The starting design is a nanobody (VHH) directed at the bacterial UPF0235 protein ACD_30C00047G0016. Every structure and outcome described here comes from a model's prediction, not from an experiment.

Target sequence: MKISVSAKPKSKKEFIKKLKDFSYSVAVKEEAKEGRANEAVIKALSEYFNIPKSEIKIVTGLSFKQKIIELPLTEKEIKEIEDSKILQPRLIP

Starting nanobody: EVQLVESGGGLVQPGGSLRLSCAASGFTFSDFAMYWVRQAPGKGLEWVATINRNGNKKYYVDSVKGRFTISRDNAKKSLYLQMNSLRAEDTAVYYCARLDIILGPYAEFDEDDIYRGQGTLVTVSS

Predicted structure:
């Protein structure tokens, strides 16, 4: 299915932040240059959702912060993965 | 916009019980996992409990397992913490929280990454 991603290149801190159902902000340290930030966004989503990078497709927004990305997952699967990741948050002082 | 308002704190003797409530507004409550965190005097924030969006998965810090129960009512946009068998070390300000940052197998966040209310004080003392 398709998700909405707001990419934040050149970030001090790498994270994935949920904005609402099926909408995320993805911060990466890489620059928005020559596809480096796009590759880092795909890698972050691959690691978070535990899916191969090759199955993650940027459908629109290759050159923009706001992207539509196709995942090899259903809505139910995305929700189940999110629920499995909310176990014990680490509080960093 | 996002508002979280905790209530139900107070003074209680060891072994006693309290029920904390949190009223949420300004966001679609049922879209988010919710958390209780606490801050003991002079200490940093400690995670206490987590509940997923529909309430069927609940997680607790080891020190409160079997004593505390997190629950939610999505129709009322409300989060709860039932605290039983309270101990002096449970003394803290308790916060209802929404934590949106997801990183690897565990969420990592600091105080700037937390949506929380004013907190409600729980004092456990003889």
């Amino acid at each position: 299915m398709k998700i909405s991603v707001s990419a934040k290149p050149k970030s001090k801190k790498e994270f994935i932040k949920k904005l609402k159902d099926f909408s995320y902000s993805v911060a990466v340290k890489e620059e928005a240059k020559e596809g480096r930030a796009n590759e880092a966004v795909i890698k972050a989503l691959s690691e978070y959702f535990n899916i191969p990078k090759s199955e993650i497709k940027i459908v629109t927004g290759l050159s923009f912060k706001q992207k539509i990305i196709e995942l090899p997952l259903t809505e139910k699967e995305i929700k189940e993965i999110e629920d499995s990741k909310i176990l014990q948050p680490r509080l960093i002082p | 916009e996002v508002q979280l308002v905790e209530s139900g704190g107070g003074l209680v003797q060891p072994g006693g019980s309290l029920r904390l409530s949190c009223a949420a507004s300004g966001f679609t409550f049922s879209d988010f996992a919710m958390y209780w965190v606490r801050q003991a005097p002079g200490k940093g924030l400690e995670w206490v409990a987590t509940i997923n969006r529909n309430g069927n998965k609940k997680y607790y810090v080891d020190s409160v397992k079997g004593r505390f129960t997190i629950s939610r009512d999505n129709a009322k946009k409300s989060l709860y913490l039932q605290m039983n068998s309270l101990r002096a070390e449970d003394t803290a300000v308790y916060y209802c929280a929404r934590l949106d940052i997801i990183l690897g197998p565990y969420a990592e966040f600091d105080e700037d990454d937390i949506y929380r209310g004013q907190g409600t004080l729980v004092t456990v003392s003889s």

Residues are numbered sequentially along each chain, not by an antibody scheme, and belong to the nanobody unless marked as the target's.

The nanobody sits across two parts of the target. Around a target strand, D31 in CDR1 hydrogen-bonds to target K18, and D100 in CDR3 rests against target K17. Toward the target's C-terminus, CDR2 meets a helix bearing target E82, D83 and I86, while Y35, W47, L99 and F109 gather around target P89 in the tail beyond it.

## Mutant 1: A33M and I101Q

Against the target, the mutant carrying A33M and I101Q is predicted to perform worse than the starting design. Originally, A33 in CDR1 lies against target I86, and I101 in CDR3 grazes target I16 and K17. The mutant cannot be placed reliably, so no new contacts explain the loss. The starting sequence remains the working design.

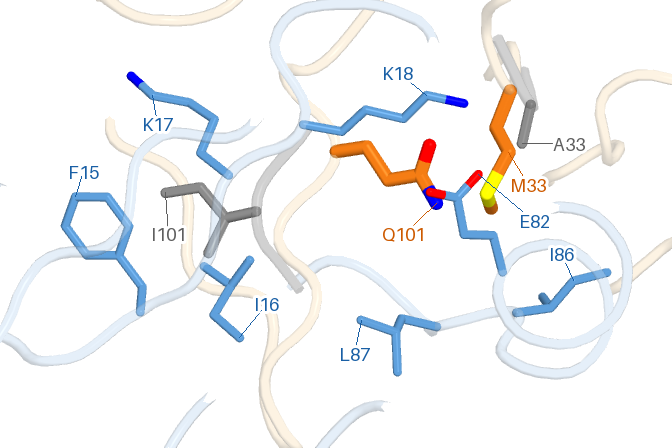
I101Q and A33M near target I16, K17 and I86, with old side chains in gray, new ones in orange and target residues in blue. Dashes in these pictures mark polar contacts in a single prediction; the discussion ignores those that don't recur across predictions.

## Mutant 2: L103G

With L103G, the working design is predicted to be outperformed as a binder. L103 in CDR3 only brushes target F15, whereas G103 forms a backbone-to-backbone hydrogen bond with target I16. Its neighbor I102 also settles against target I16, K18 and Y24. Glycine's small size and flexibility probably let the loop lie along the strand. L103G is carried forward.

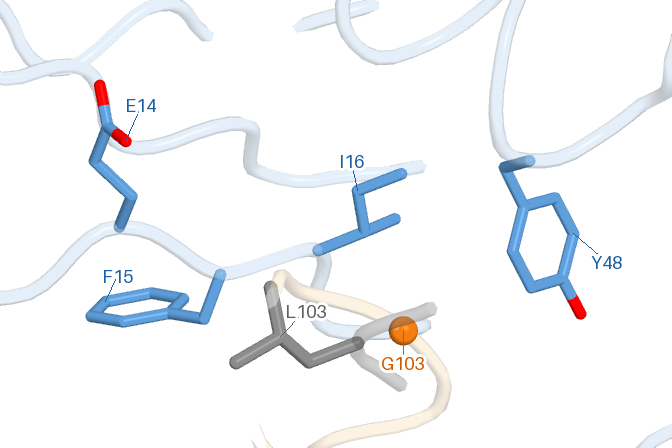
L103G beside target E14, F15, I16 and Y48.

## Mutant 3: F32M and G103L

When F32M and G103L are introduced, the modelled complex is weaker. F32 in CDR1 covers target K18, L19 and K20, but methionine keeps only the first of these. Restoring leucine at 103 removes the backbone bond to target I16, and I101 loses target F15. The reversal is a likely contributor, though F32M may share the cost. Neither is kept.

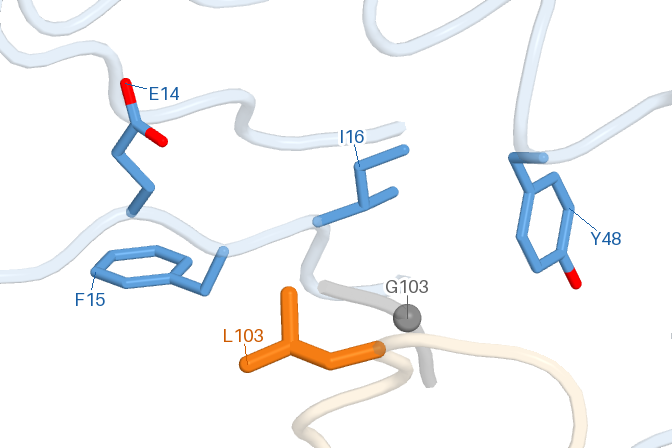
G103L beside target E14, F15, I16 and Y48.

## Mutant 4: D31R and L99V

The D31R and L99V mutant is predicted to bind less well than the working design. Arginine turns a like-charge pairing with target D21 into a salt bridge, but brings its own positive charge near target K79. In CDR3, the shorter valine loses the contact L99 makes with target P89. A new salt bridge does not guarantee a net gain, and both mutations are dropped.

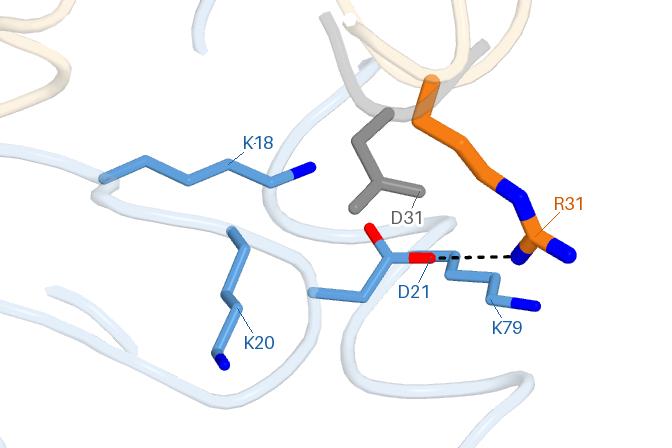
D31R among target K18, K20, D21 and K79.

## Mutant 5: Y35V and D100Y

If Y35V and D100Y are made, the working design is expected to remain the better binder. Valine cannot reach target P89 as the Y35 ring does. Y100 still lies against target K17, but the backbone hydrogen bond from position 100 to target K18 disappears. Either loss could matter, and the pair is set aside.

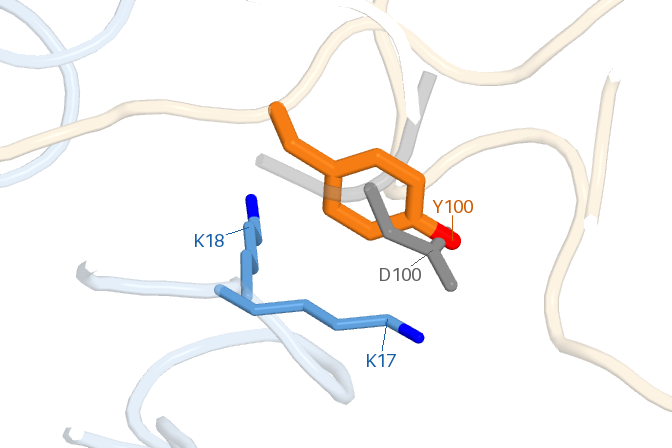
D100Y next to target K17 and K18.

## Mutant 6: I102F and F109E

Introducing I102F and F109E makes the predicted complex far weaker. I102 nestles among target I16, K18, Y24 and Y48, while F109 covers target P89 and pairs its backbone with target R90 and I92. No dependable structure emerges for the mutant. A rigid ring might crowd the first site, and a charge might suit the second poorly. Neither mutation is kept.

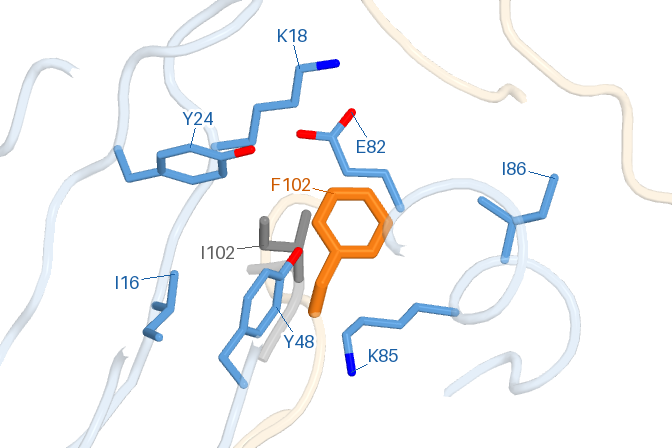
I102F among target I16, K18, Y24 and Y48.

## Mutant 7: P105R and E111L

The mutant with P105R and E111L is predicted to perform on par with the working design. P105 rests on target E14, which arginine only skims, forming no salt bridge. E111 has a glancing contact with target I92, and leucine has no lasting one. Both CDR3 side chains appear peripheral, and the working design is unchanged.

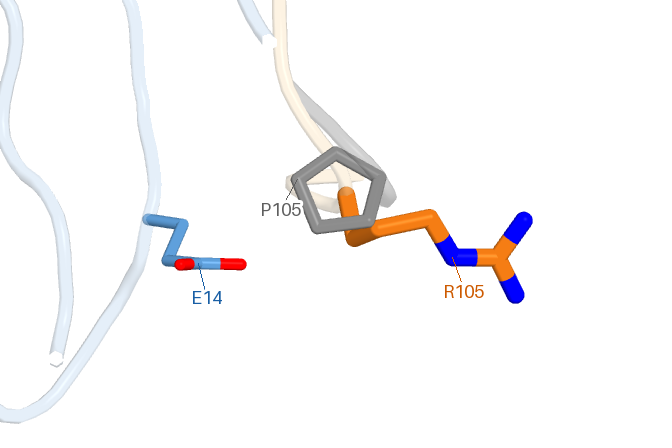
P105R next to target E14.

## Mutant 8: D31R and E111G

If D31R is combined with E111G, the working design is expected to be the better binder by far. D31 hydrogen-bonds to target K18 and D21, while E111 hardly reaches target I92. The mutant's placement is too uncertain to read contacts from. Since leucine is tolerated at 111, glycine may loosen the loop, but its effect cannot be separated from that of D31R. Both are discarded.

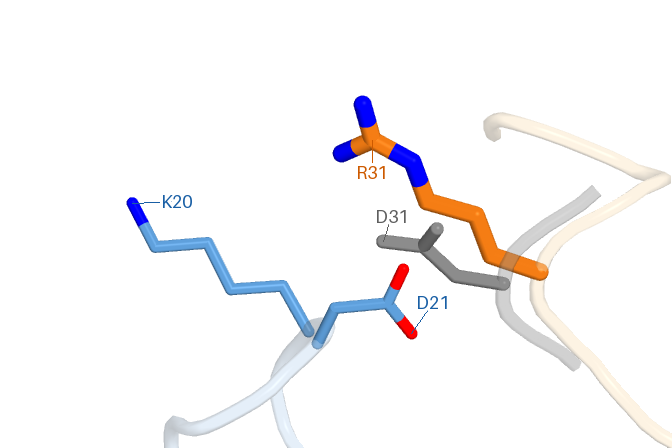
D31R next to target K20 and D21.

## Mutant 9: E108D and F109M

With E108D and F109M, the computed complex is about as tight as before. Aspartate keeps glutamate's contacts with target R90 and I92. Methionine still covers target P89 and retains the backbone bond to target I92, though not the one to target R90. An aromatic ring at 109 thus seems dispensable in this pairing. Neither mutation is adopted.

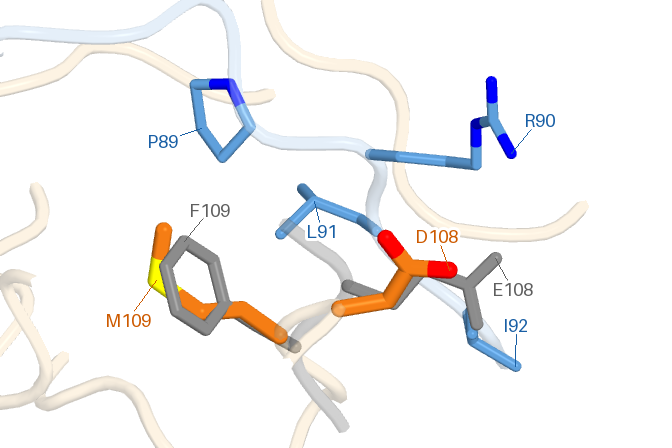
F109M and E108D along target P89, R90, L91 and I92.

## Mutant 10: R53K and D100F

The R53K and D100F mutant is predicted to perform far worse than the working design. R53 in CDR2 forms salt bridges with target D21, E82 and D83, of which lysine keeps only the first. F100 preserves the contacts with target K17 and K18, yet farther along CDR3, E108 and F109 lose their hold on target I92. The damage cannot be assigned to either mutation alone, and both are dropped.

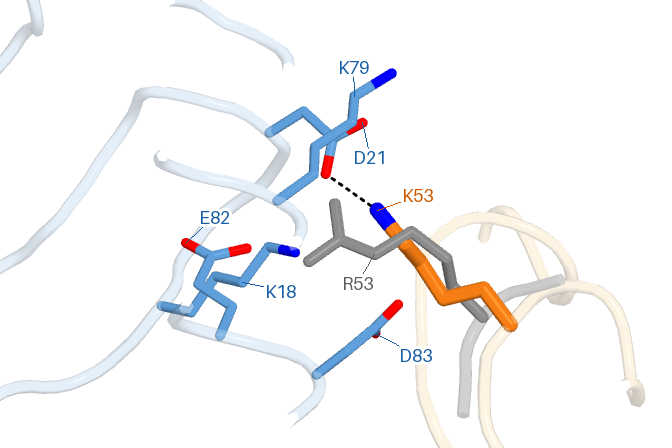
R53K among target K18, D21, K79, E82 and D83.

## Mutant 11: R53E

With R53E alone, the working design is expected to be roughly matched. This patch of the target carries both charges. Glutamate gives up arginine's salt bridges and sits near the acidic target D21 and E82, but forms new bridges with target K18 and K79. The trade appears to balance, which suggests that arginine's particular bridges are not essential. R53 stays.

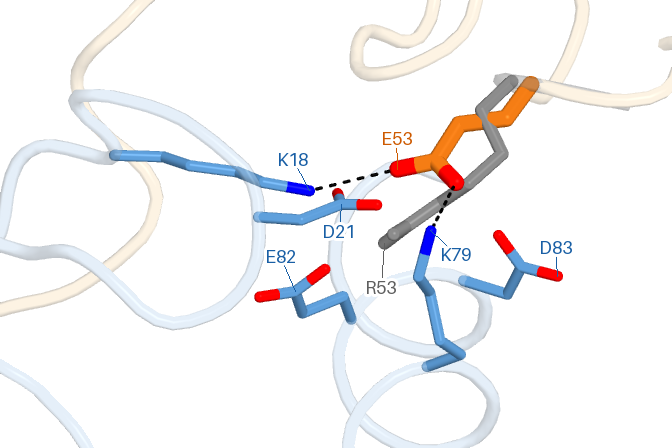
R53E among target K18, D21, K79, E82 and D83.

## Mutant 12: I101V

When I101V is introduced, predicted binding is essentially no different. Valine touches target F15 and K17 just as isoleucine does in the working design, so the extra carbon seems to add little. I101 is retained.

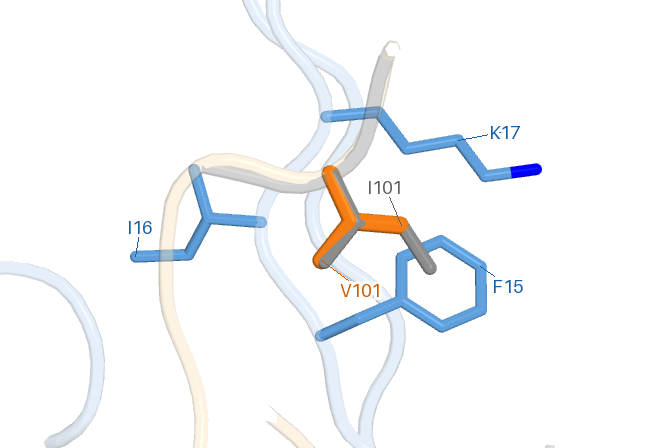
I101V beside target F15, I16 and K17.

## Mutant 13: D31E and F32W

The mutant bearing D31E and F32W is predicted to bind better than the working design. E31 keeps the hydrogen bonds to target K18 and D21, along with the like-charge pairing. W32 lies against target K18 and L19 but no longer target K20. Elsewhere, F109 gains target L91 while some other contacts fade, including that of L99 with target P89. These shifts do not clearly explain the gain, and the two mutations are carried forward together.

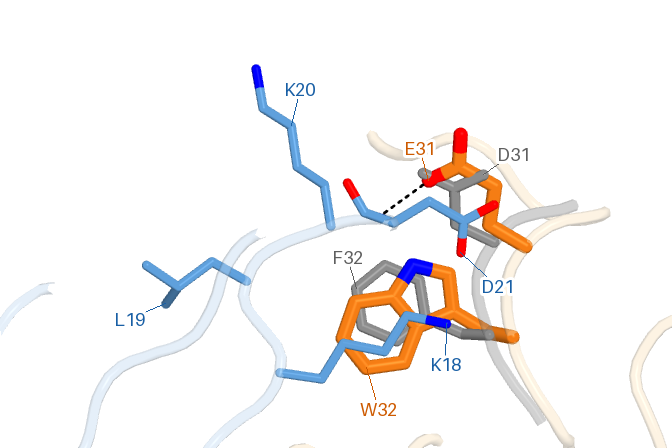
D31E and F32W along target K18, L19, K20 and D21.

## Mutant 14: E108Y

If E108Y is made, the mutant is expected to bind about as well as the working design. E108 now touches only target R90, and tyrosine reaches target I92 too. The added contact brings no evident benefit at this apparently tolerant position, so E108 stays.

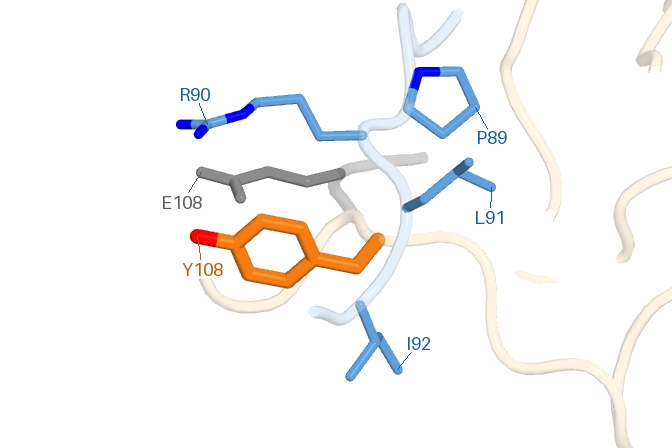
E108Y along target P89, R90, L91 and I92.

## Mutant 15: D110T and I114F

Once D110T and I114F are introduced into CDR3, the modelled complex is far tighter. T110 gives up a salt bridge with target K13 and lightly touches target I92 and P93. Where I114 has no stable contact, F114 presses against target L91, a natural partner for a nonpolar ring.

Nearby contacts also rearrange. Y35 and T50 gain hydrogen bonds to the backbone of target I86 and L87 respectively, while A33 and T50 release target I86. Better seating of the tail plausibly explains the gain, although neither mutation is tested alone. Both join the working design.

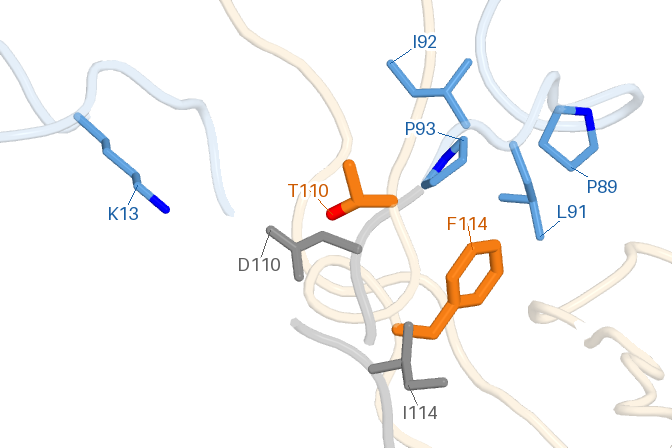
D110T and I114F with target K13, L91, I92 and P93.

## Mutant 16: L99M

The L99M mutant is predicted to perform far worse than the working design. L99 now rests against target I86, whereas methionine contacts target P89. Y35 loses its hydrogen bond to target I86, W47 loses target L91, and T50 shifts from target L87 back to target I86. This modest change in shape seems to undo much of the tail's new seating, and L99 is kept.

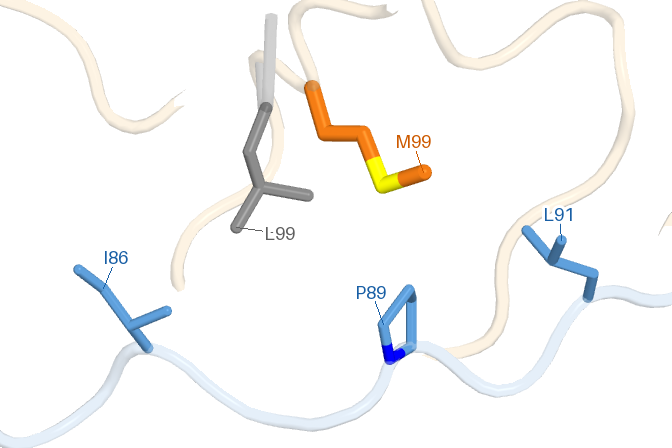
L99M among target I86, P89 and L91.

## Mutant 17: I102M and F109L

If I102M and F109L are made, the working design is expected to remain much the better binder. M102 keeps the backbone bond to target I16 and adds contact with target K17, but loses target I86 and the hydrogen bond to target Y48. L109 preserves the main contacts of F109. As with L99M, the hold of Y35, W47 and T50 on the tail slips. Either mutation could be responsible, and neither is kept.

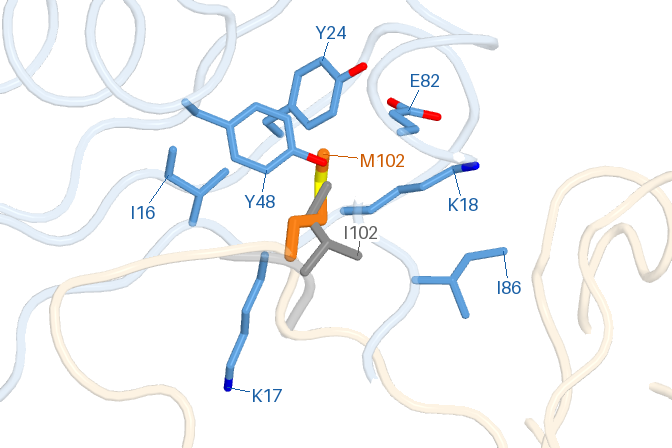
I102M among target I16, K17, K18, Y24, Y48 and I86.

## What the target wants

The best design carries D31E, F32W, L103G, D110T and I114F. It has a confidently modelled interface and is predicted to bind far better than the starting design.

Final nanobody: EVQLVESGGGLVQPGGSLRLSCAASGFTFSEWAMYWVRQAPGKGLEWVATINRNGNKKYYVDSVKGRFTISRDNAKKSLYLQMNSLRAEDTAVYYCARLDIIGGPYAEFTEDDFYRGQGTLVTVSS

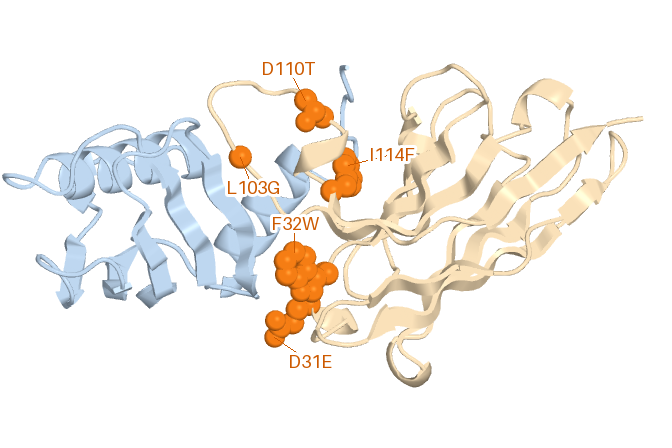
The whole final complex, with the target in pale blue, the nanobody in pale orange and side chains that differ from the start as orange spheres.

Along the target strand, the predictions favor a CDR3 that pairs backbone to backbone through D100, I102 and G103. Glycine at 103 is the only gain traced to a single mutation. It works alongside a branched nonpolar residue at 101 and an isoleucine at 102 that fits among target I16, Y24, Y48 and I86. In CDR1, the acidic E31 and aromatic W32 are favored as a pair.

Around the target's tail, the predictions favor a largely nonpolar cradle: L99 against target I86, Y35, W47 and F109 around target P89, and F114, introduced with T110, against target L91. Y35 and T50 add hydrogen bonds to the target backbone. Positions 105 and 108 look tolerant, and 53 accepts either arginine or glutamate.

The predictions argue against leucine at 103 and methionine at 99. With less certainty, because they appear only in pairs, they also disfavor arginine at 31, valine at 35 or 99, aromatic residues at 100, replacements for I102, a negative charge at 109 and glycine at 111.